Q: The target is a DUF3568 family protein from Francisellaceae.

Target sequence: MKNMKILTLCLITALVLSACSNNSSLAEDLNSTSKSVVNFINGIFSAEIDNTSVQSVYNATKLALNNNGNYDIKKSDIKDGYAEISGIVKSNKDPFEIKMIKSNNDIINMYIKIGTFGDKQASVNLLSDVRNILGL

Starting nanobody, numbered sequentially: QVQLVESGGGLVQAGGTLKLSCAASGSNFYALIMAWYRQAPGKQRELVASITIFDDIDYADSVKGRFTISKDNAENTLYLRMNSLKPEDTAVYYCKAIVLRRGRFVDYWGQGTQVTVSS

This is the structural model for those sequences.
Amino acid sequence: MKNMKILTLCLITALVLSACSNNSSLAEDLNSTSKSVVNFINGIFSAEIDNTSVQSVYNATKLALNNNGNYDIKKSDIKDGYAEISGIVKSNKDPFEIKMIKSNNDIINMYIKIGTFGDKQASVNLLSDVRNILGL
Amino acid sequence: QVQLVESGGGLVQAGGTLKLSCAASGSNFYALIMAWYRQAPGKQRELVASITIFDDIDYADSVKGRFTISKDNAENTLYLRMNSLKPEDTAVYYCKAIVLRRGRFVDYWGQGTQVTVSS
Repeated sequence: MKNMKILTLCLITALVLSACSNNSSLAEDLNSTSKSVVNFINGIFSAEIDNTSVQSVYNATKLALNNNGNYDIKKSDIKDGYAEISGIVKSNKDPFEIKMIKSNNDIINMYIKIGTFGDKQASVNLLSDVRNILGL
Repeated sequence: QVQLVESGGGLVQAGGTLKLSCAASGSNFYALIMAWYRQAPGKQRELVASITIFDDIDYADSVKGRFTISKDNAENTLYLRMNSLKPEDTAVYYCKAIVLRRGRFVDYWGQGTQVTVSS
């Protein structure tokens, strides 16, 4: 009886420590919420967004950037199966670039680089805002 | 699956030029992070040059100023132009692609192409 409670507590503690102690596991944290598939490599934050279109993600991203207030959009363009938005982060004058690429009919690959070296937290926050606008 | 096929290797005199090509198929080329690696006899495989989907380019210090990585999205082809070749550039050169699949980066490699630089 008591041994099973101790074993259960150890398992919960191990999972919590793993989740709290690994900043390089940001993609794992977002994946565990089942909201999107995310990854961060070479300063590039990447995610798949299901059940959407390039036009919808493009519109939502422009709205999210403008609503945030810390981004100055300098260029935006949309073409068949492809969109891009770029500009300046107002707070530190760093560049940002965002590309949205159709993978198949209802899946969009979104690639985000905020700042010269990539800002994981800003990228996660932007994706979250985009998903909230899309209702996804 | 991504398929990568290198070409353009061969024998060249020191100081010469070669252009390597890597034809890619089986995925959206726009979404690939691509690189050239090389492996000399008895050595570990090492990064030579890389290019991201944002055209961020990185070179190994040993090739900076001599080698140029580029890609052609219309031809689905990655290039490595190698100028001022040295005997120490002799190696098998490999193309690598990294693709996002189901939340993970997956690596794909070509078969390699031999470059031999004679003195």

A: All structures and binding outcomes here are computed predictions, not measurements.

Q: What happens with the nanobody changes Tyr30→Ala, Phe54→Trp and Leu100→Lys?

A: The mutant ranks lower than the starting design and has no reliable pose. Originally, Tyr30 in CDR1 grazes the target's Ile101, Phe54 in CDR2 nestles among its Ile44, Tyr111 and neighboring strand residues, and Leu100 in CDR3 covers its Ser46, Ala47 and Glu48. Any of the three could be responsible.

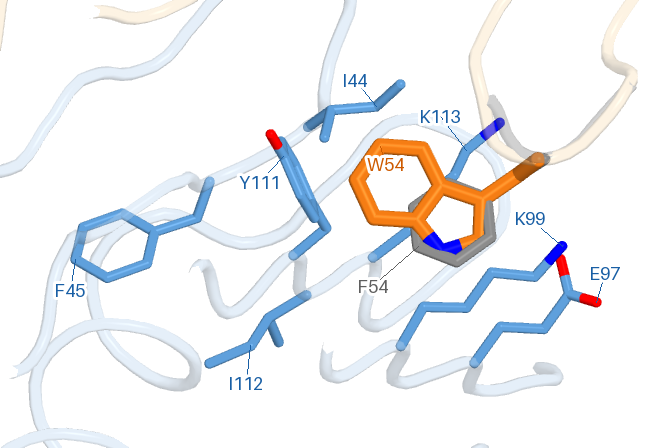
Phe54→Trp on the earlier pose near target Ile44, Tyr111 and Lys113, with the old side chain gray, the new orange and the target blue. In every panel, a dashed line is a polar contact in that particular model; the text goes by what most predictions agree on, which may be fewer bonds.

Q: And Arg102→Ser in CDR3?

A: The ranking is about the same, so the starting design stays. Arginine only brushes the target's Val37 and Glu48, while the serine's backbone hydrogen-bonds to Glu48. The long, positive side chain seems dispensable.

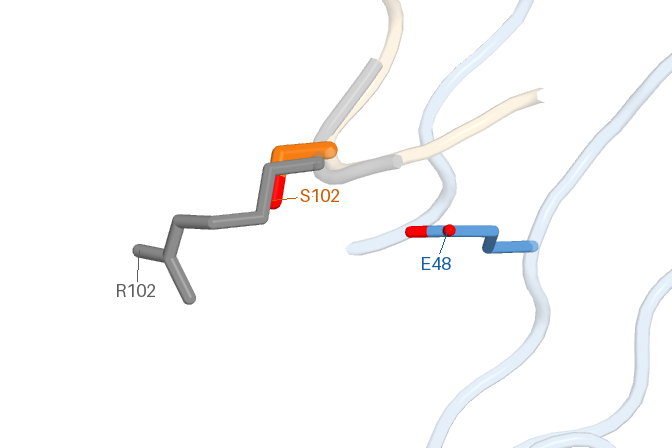
Arg102→Ser beside target Glu48, with the old binder laid onto the new pose.

Q: What about Phe54→Trp alone?

A: It is a poorer predicted binder, without a dependable pose. Phenylalanine touches the target's Ile44, Glu97, Ile98, Lys99, Tyr111, Ile112 and Lys113. Such an enclosed site may lack room for tryptophan's second ring.

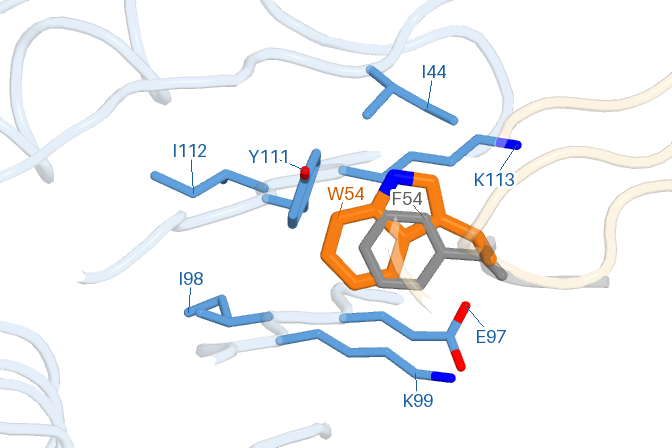
Phe54→Trp on the earlier pose, among target Ile44, Lys99 and Tyr111.

Q: How does Gly103→Leu fare?

A: It ranks lower, and its placement is uncertain. This CDR3 glycine makes a backbone hydrogen bond to the target's Asn39. A bulky side chain could crowd that approach or restrict the loop's shape.

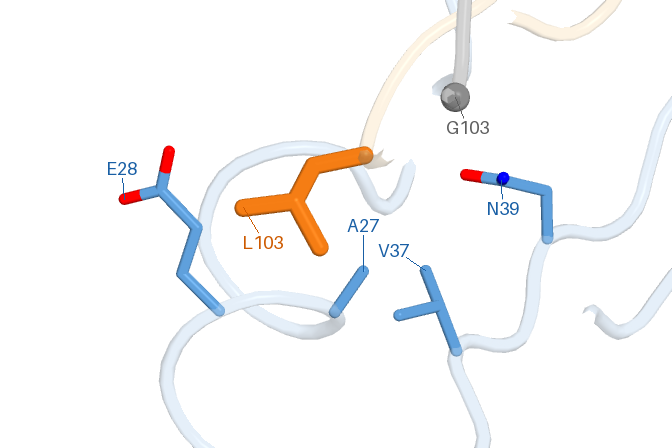
Gly103→Leu near target Val37 and Asn39.

Q: Suppose Ile53→Val, Asp56→Ser and Leu100→Ile come together?

A: That gives a poorer predicted binder with no trustworthy pose. In CDR2, Ile53 rests on the target's Tyr111 and hydrogen-bonds through its backbone to Lys99, while Asp56 forms a salt bridge with the target's Lys113. Serine cannot supply that charge, and the other two changes reshape hydrophobic contacts, so the cause is unresolved.

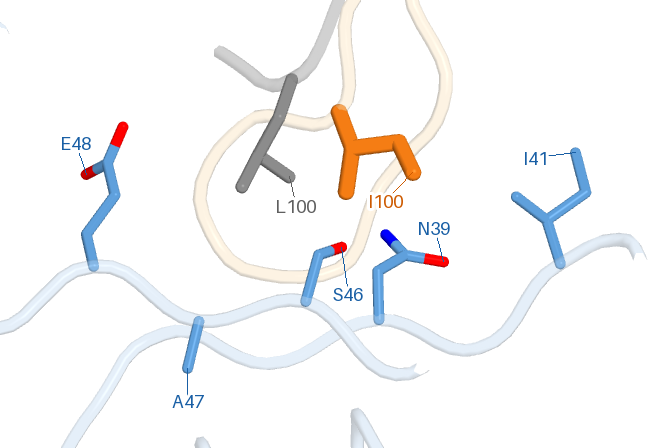
Leu100→Ile on the earlier pose, beside target Ser46, Ala47 and Glu48.

Q: What does Phe54→Lys do?

A: The mutant ranks lower, and no clear binding arrangement emerges. A flexible, positive chain probably replaces the flat ring poorly, especially beside the target's own Lys99 and Lys113.

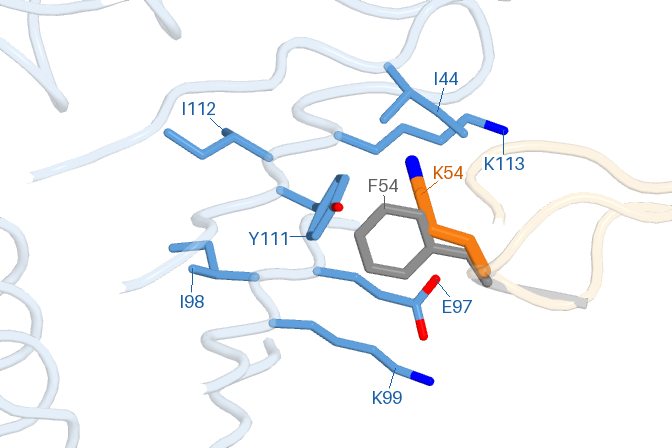
Phe54→Lys on the earlier pose, near target Glu97, Lys99 and Lys113.

Q: And Phe54→Pro?

A: This is also a poorer predicted binder, with an unsettled pose. Proline probably cannot reach across the surface that phenylalanine covers, and it constrains the CDR2 backbone.

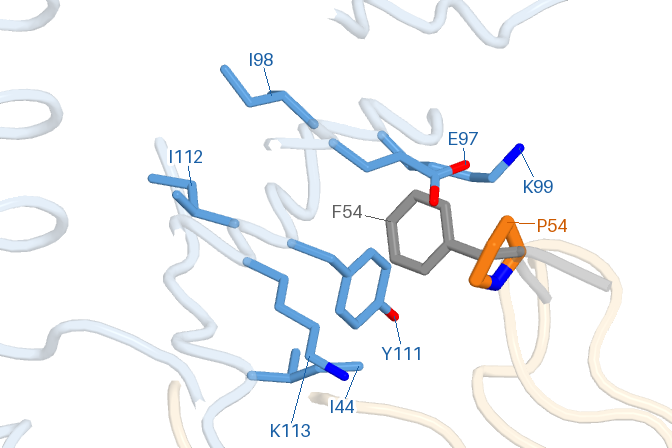
Phe54→Pro near target Ile44 and Tyr111.

Q: How about Phe54→His?

A: It ranks far higher and becomes the best design so far. Histidine keeps phenylalanine's target contacts except Ile112, and adds hydrogen bonds to Glu97 and the backbone of Tyr111. The pose shifts, bringing the nanobody's Leu32 against the target's Ile44 and Tyr111. A compact, flat ring seems to suit this site, and this one can also satisfy polar neighbors.

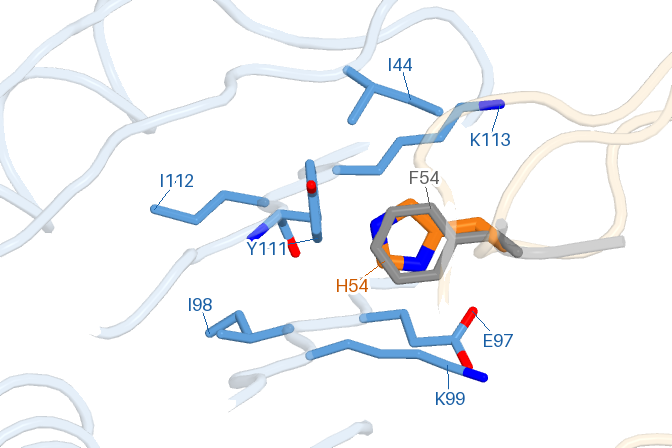
Phe54→His among target Ile44, Glu97 and Tyr111.

Q: From there, what about His54→Phe, Asp58→Glu and Phe105→Leu?

A: The result is a much better predicted binder, and the best design so far. Phe54 gives up histidine's hydrogen bonds but regains the target's Ile112. In CDR3, Leu105 keeps the target's Asn39 and Ile41 while leaving Ser46. Position 58 in CDR2 has no stable contact either way.

As the pose shifts, the nanobody's Ile33 meets the target's Asn42 and Gly103 bonds to Asn39 again, while Leu100 and Arg102 lose the target's Glu48. Only Glu58 and Leu105 now differ from the start, so the gain over it belongs to one or both.

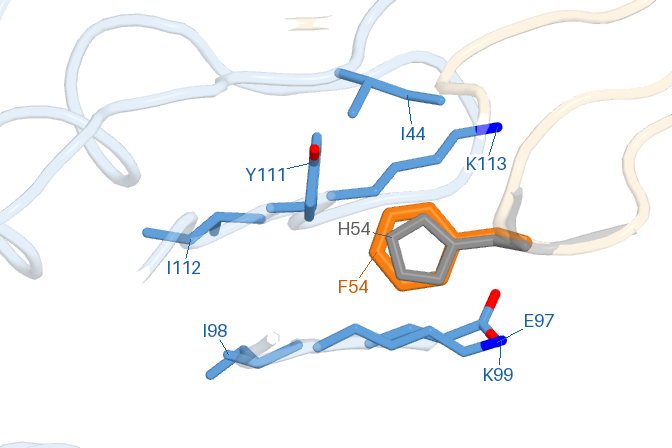
His54→Phe among target Glu97, Tyr111 and Ile112, with the old binder laid onto the new pose.

Q: What comes of Thr52→Tyr, Phe54→Ala and Leu105→Gly?

A: The ranking falls far lower, with no credible pose. Thr52 in CDR2 sits against the target's Ile44, where tyrosine might be too large. The other changes strip away the central ring and the side chain touching the target's Asn39 and Ile41. Crowding and lost packing could both contribute.

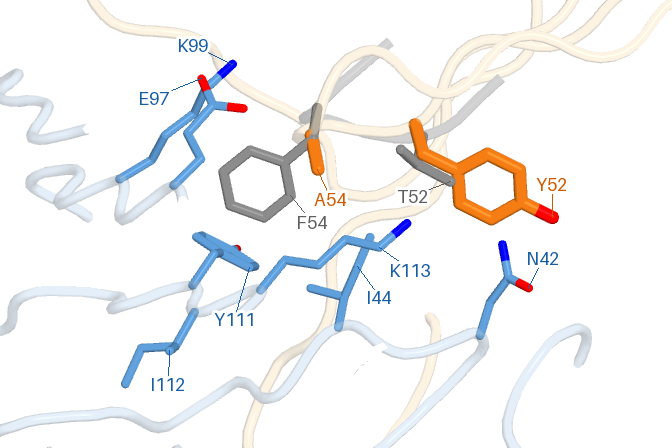
Phe54→Ala and Thr52→Tyr near target Asn42, Ile44 and Tyr111.

Q: And Ile53→Trp, Leu100→Gln and Arg104→Val?

A: They make a much poorer predicted binder that cannot be placed reliably. Leu100 lies against the target's Ala47, Asn109 and Tyr111, which may suit polar glutamine less well. Tryptophan adds bulk beside the target's Lys99, while Arg104 in CDR3 has only glancing contacts to lose. Their effects cannot be separated.

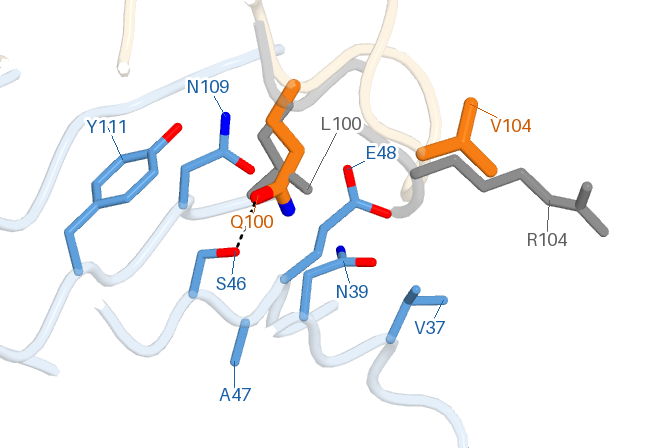
Leu100→Gln and Arg104→Val near target Asn39, Ala47 and Tyr111.

Q: How do Tyr30→Asp, Leu105→Asn and Val106→Leu compare?

A: This mutant ranks far lower. Asp30 loses tyrosine's packing on the target's Tyr82 and Ile101. Asn105 trades packing on the target's Asn39 and Ile41 for a hydrogen bond to Asn39, and position 106 in CDR3 has no lasting contact. In the shifted pose, Leu100 gains the target's Ile41, but Leu32 and Ile33 lose their contacts. The new bond apparently cannot offset the lost packing.

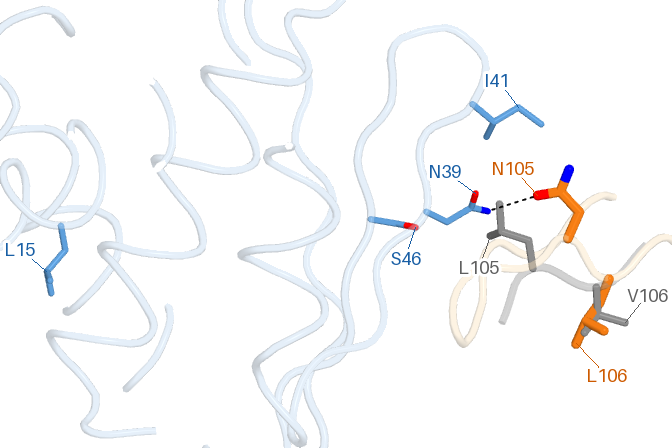
Leu105→Asn and Val106→Leu near target Asn39 and Ile41.

Q: What about Phe54→Trp, Asp56→Asn and Ile98→Phe in the nanobody?

A: It is a far poorer predicted binder, and its pose is unresolved. Tryptophan at 54 was already unfavorable alone. Asparagine also removes the charge paired with the target's Lys113, and phenylalanine enlarges a CDR3 residue that only skims the target's Ile41. Their added cost is unknown.

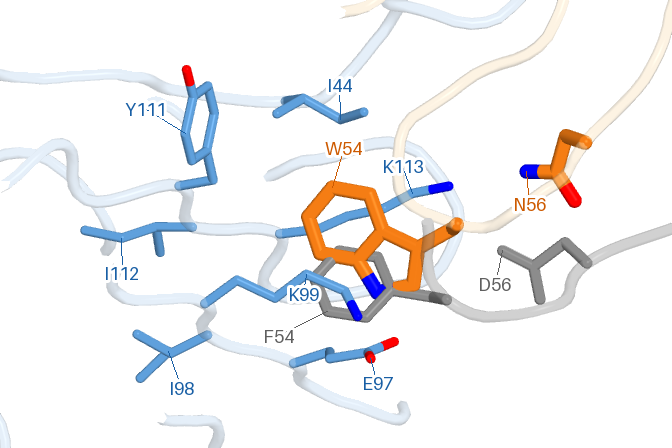
Phe54→Trp and Asp56→Asn near target Glu97, Tyr111 and Lys113.

Q: And Ile53→Trp with Val106→Lys?

A: The pair ranks far lower. Trp53 touches more of the target, namely Tyr82, Lys99, Ile101 and Tyr111, but loses the backbone hydrogen bond to Lys99. The pose moves, and Phe54 leaves the target's Ile98. Position 106 still makes no stable contact. The larger ring may displace CDR2, though lysine could also contribute.

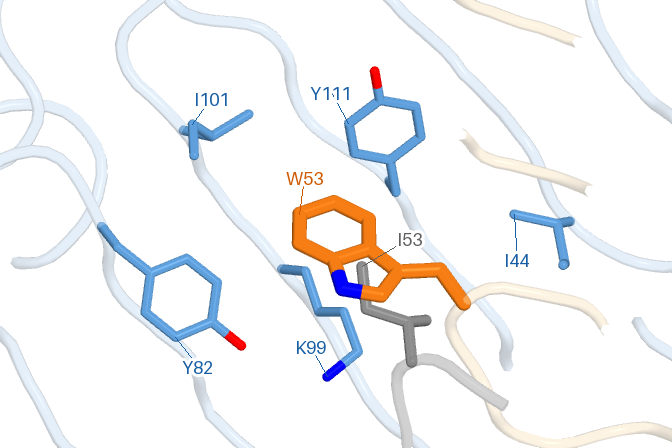
Ile53→Trp among target Tyr82, Lys99, Ile101 and Tyr111.

Q: What do Tyr30→Val and Arg101→Ser do?

A: They give a better predicted binder, which becomes the best design so far. The pose shifts, with Val30 keeping the target's Ile101 but leaving Tyr82. Neither arginine nor serine at CDR3 position 101 holds a target contact. The contacts do not explain the gain, and neither change can be credited alone.

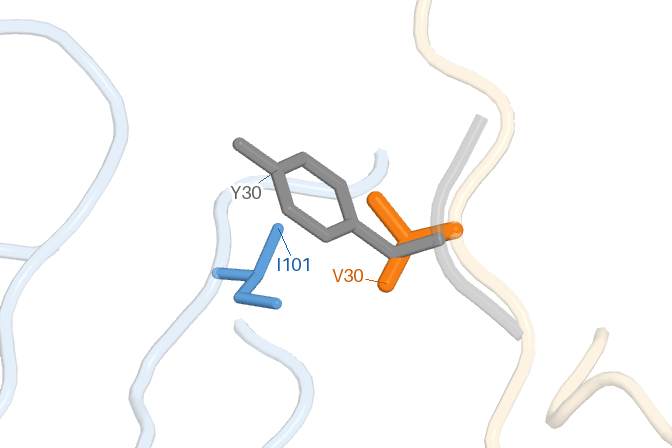
Tyr30→Val beside target Ile101, with the old binder laid onto the new pose.

Q: How about Phe54→Trp, Leu100→Tyr and Gly103→Ser?

A: This combination ranks far lower and yields no convincing pose. Leu100 now fits against the target's Ser46, Ala47, Asn109 and Tyr111, with a backbone hydrogen bond to Asn109. All three changes add bulk at close contacts, including Gly103's bond to the target's Asn39, so crowding is plausible.

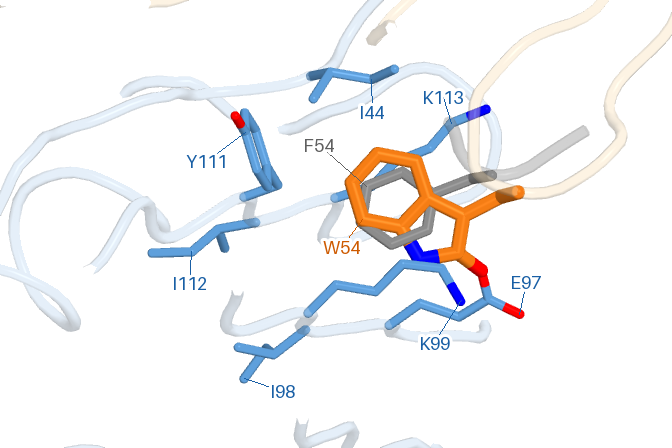
Phe54→Trp among target Ile44, Lys99 and Tyr111.

Q: And Val30→Tyr, Glu58→Asp and Leu105→Phe?

A: The mutant is a poorer predicted binder. Tyr30 regains the target's Tyr82, Phe105 moves from its Asn39 to Ile41 and Ser46, and position 58 still lacks a stable contact. Leu100 and Arg102 recover the target's Glu48, and Asp56 is no longer close to its like-charged Glu97, but Gly103 loses its bond to Asn39. That bond may matter, though the three changes are not separated.

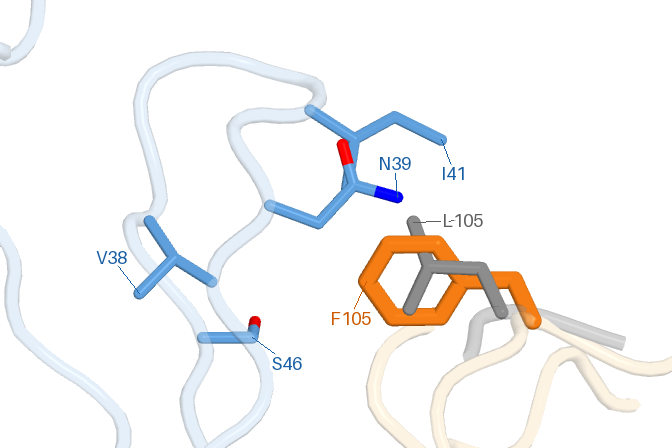
Leu105→Phe near target Asn39, Ile41 and Ser46.

Q: Which design is best overall?

A: The one carrying Tyr30→Val, Asp58→Glu, Arg101→Ser and Phe105→Leu. It ranks far higher than the start, with a confidently predicted interface.

Its sequence: QVQLVESGGGLVQAGGTLKLSCAASGSNFVALIMAWYRQAPGKQRELVASITIFDDIEYADSVKGRFTISKDNAENTLYLRMNSLKPEDTAVYYCKAIVLSRGRLVDYWGQGTQVTVSS

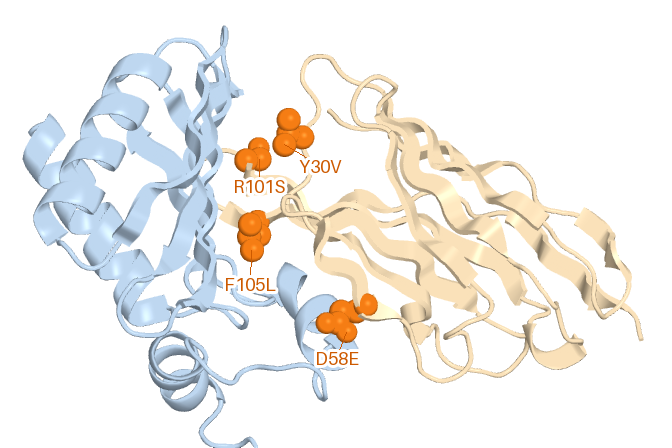
The whole final complex, with the target pale blue, the binder pale orange and side chains differing from the start as orange spheres.

Q: What does this target want from a binder?

A: The predictions favor a single flat ring, phenylalanine or histidine, at nanobody position 54, among the target's Ile44, Lys99, Tyr111 and Lys113. Beside it, the best design keeps small Thr52, Ile53 with its backbone bond to the target's Lys99, and negative Asp56 facing the target's Lys113.

Medium-sized hydrophobic residues supply the surrounding packing: Val30 on the target's Ile101, Leu32 and Leu100 on its Tyr111, Ile33 on its Ile41 and Asn42, and Leu105 on its Asn39. Glycine is favored at 103, where the backbone bonds to that same asparagine. These contact-based preferences are less certain where changes came only in groups.

The predictions disfavor tryptophan, lysine or proline at 54 and leucine at 103. More tentatively, they argue against extra bulk at 52 and 53, polar replacements at 30, 100 and 105, and removing the charge at 56.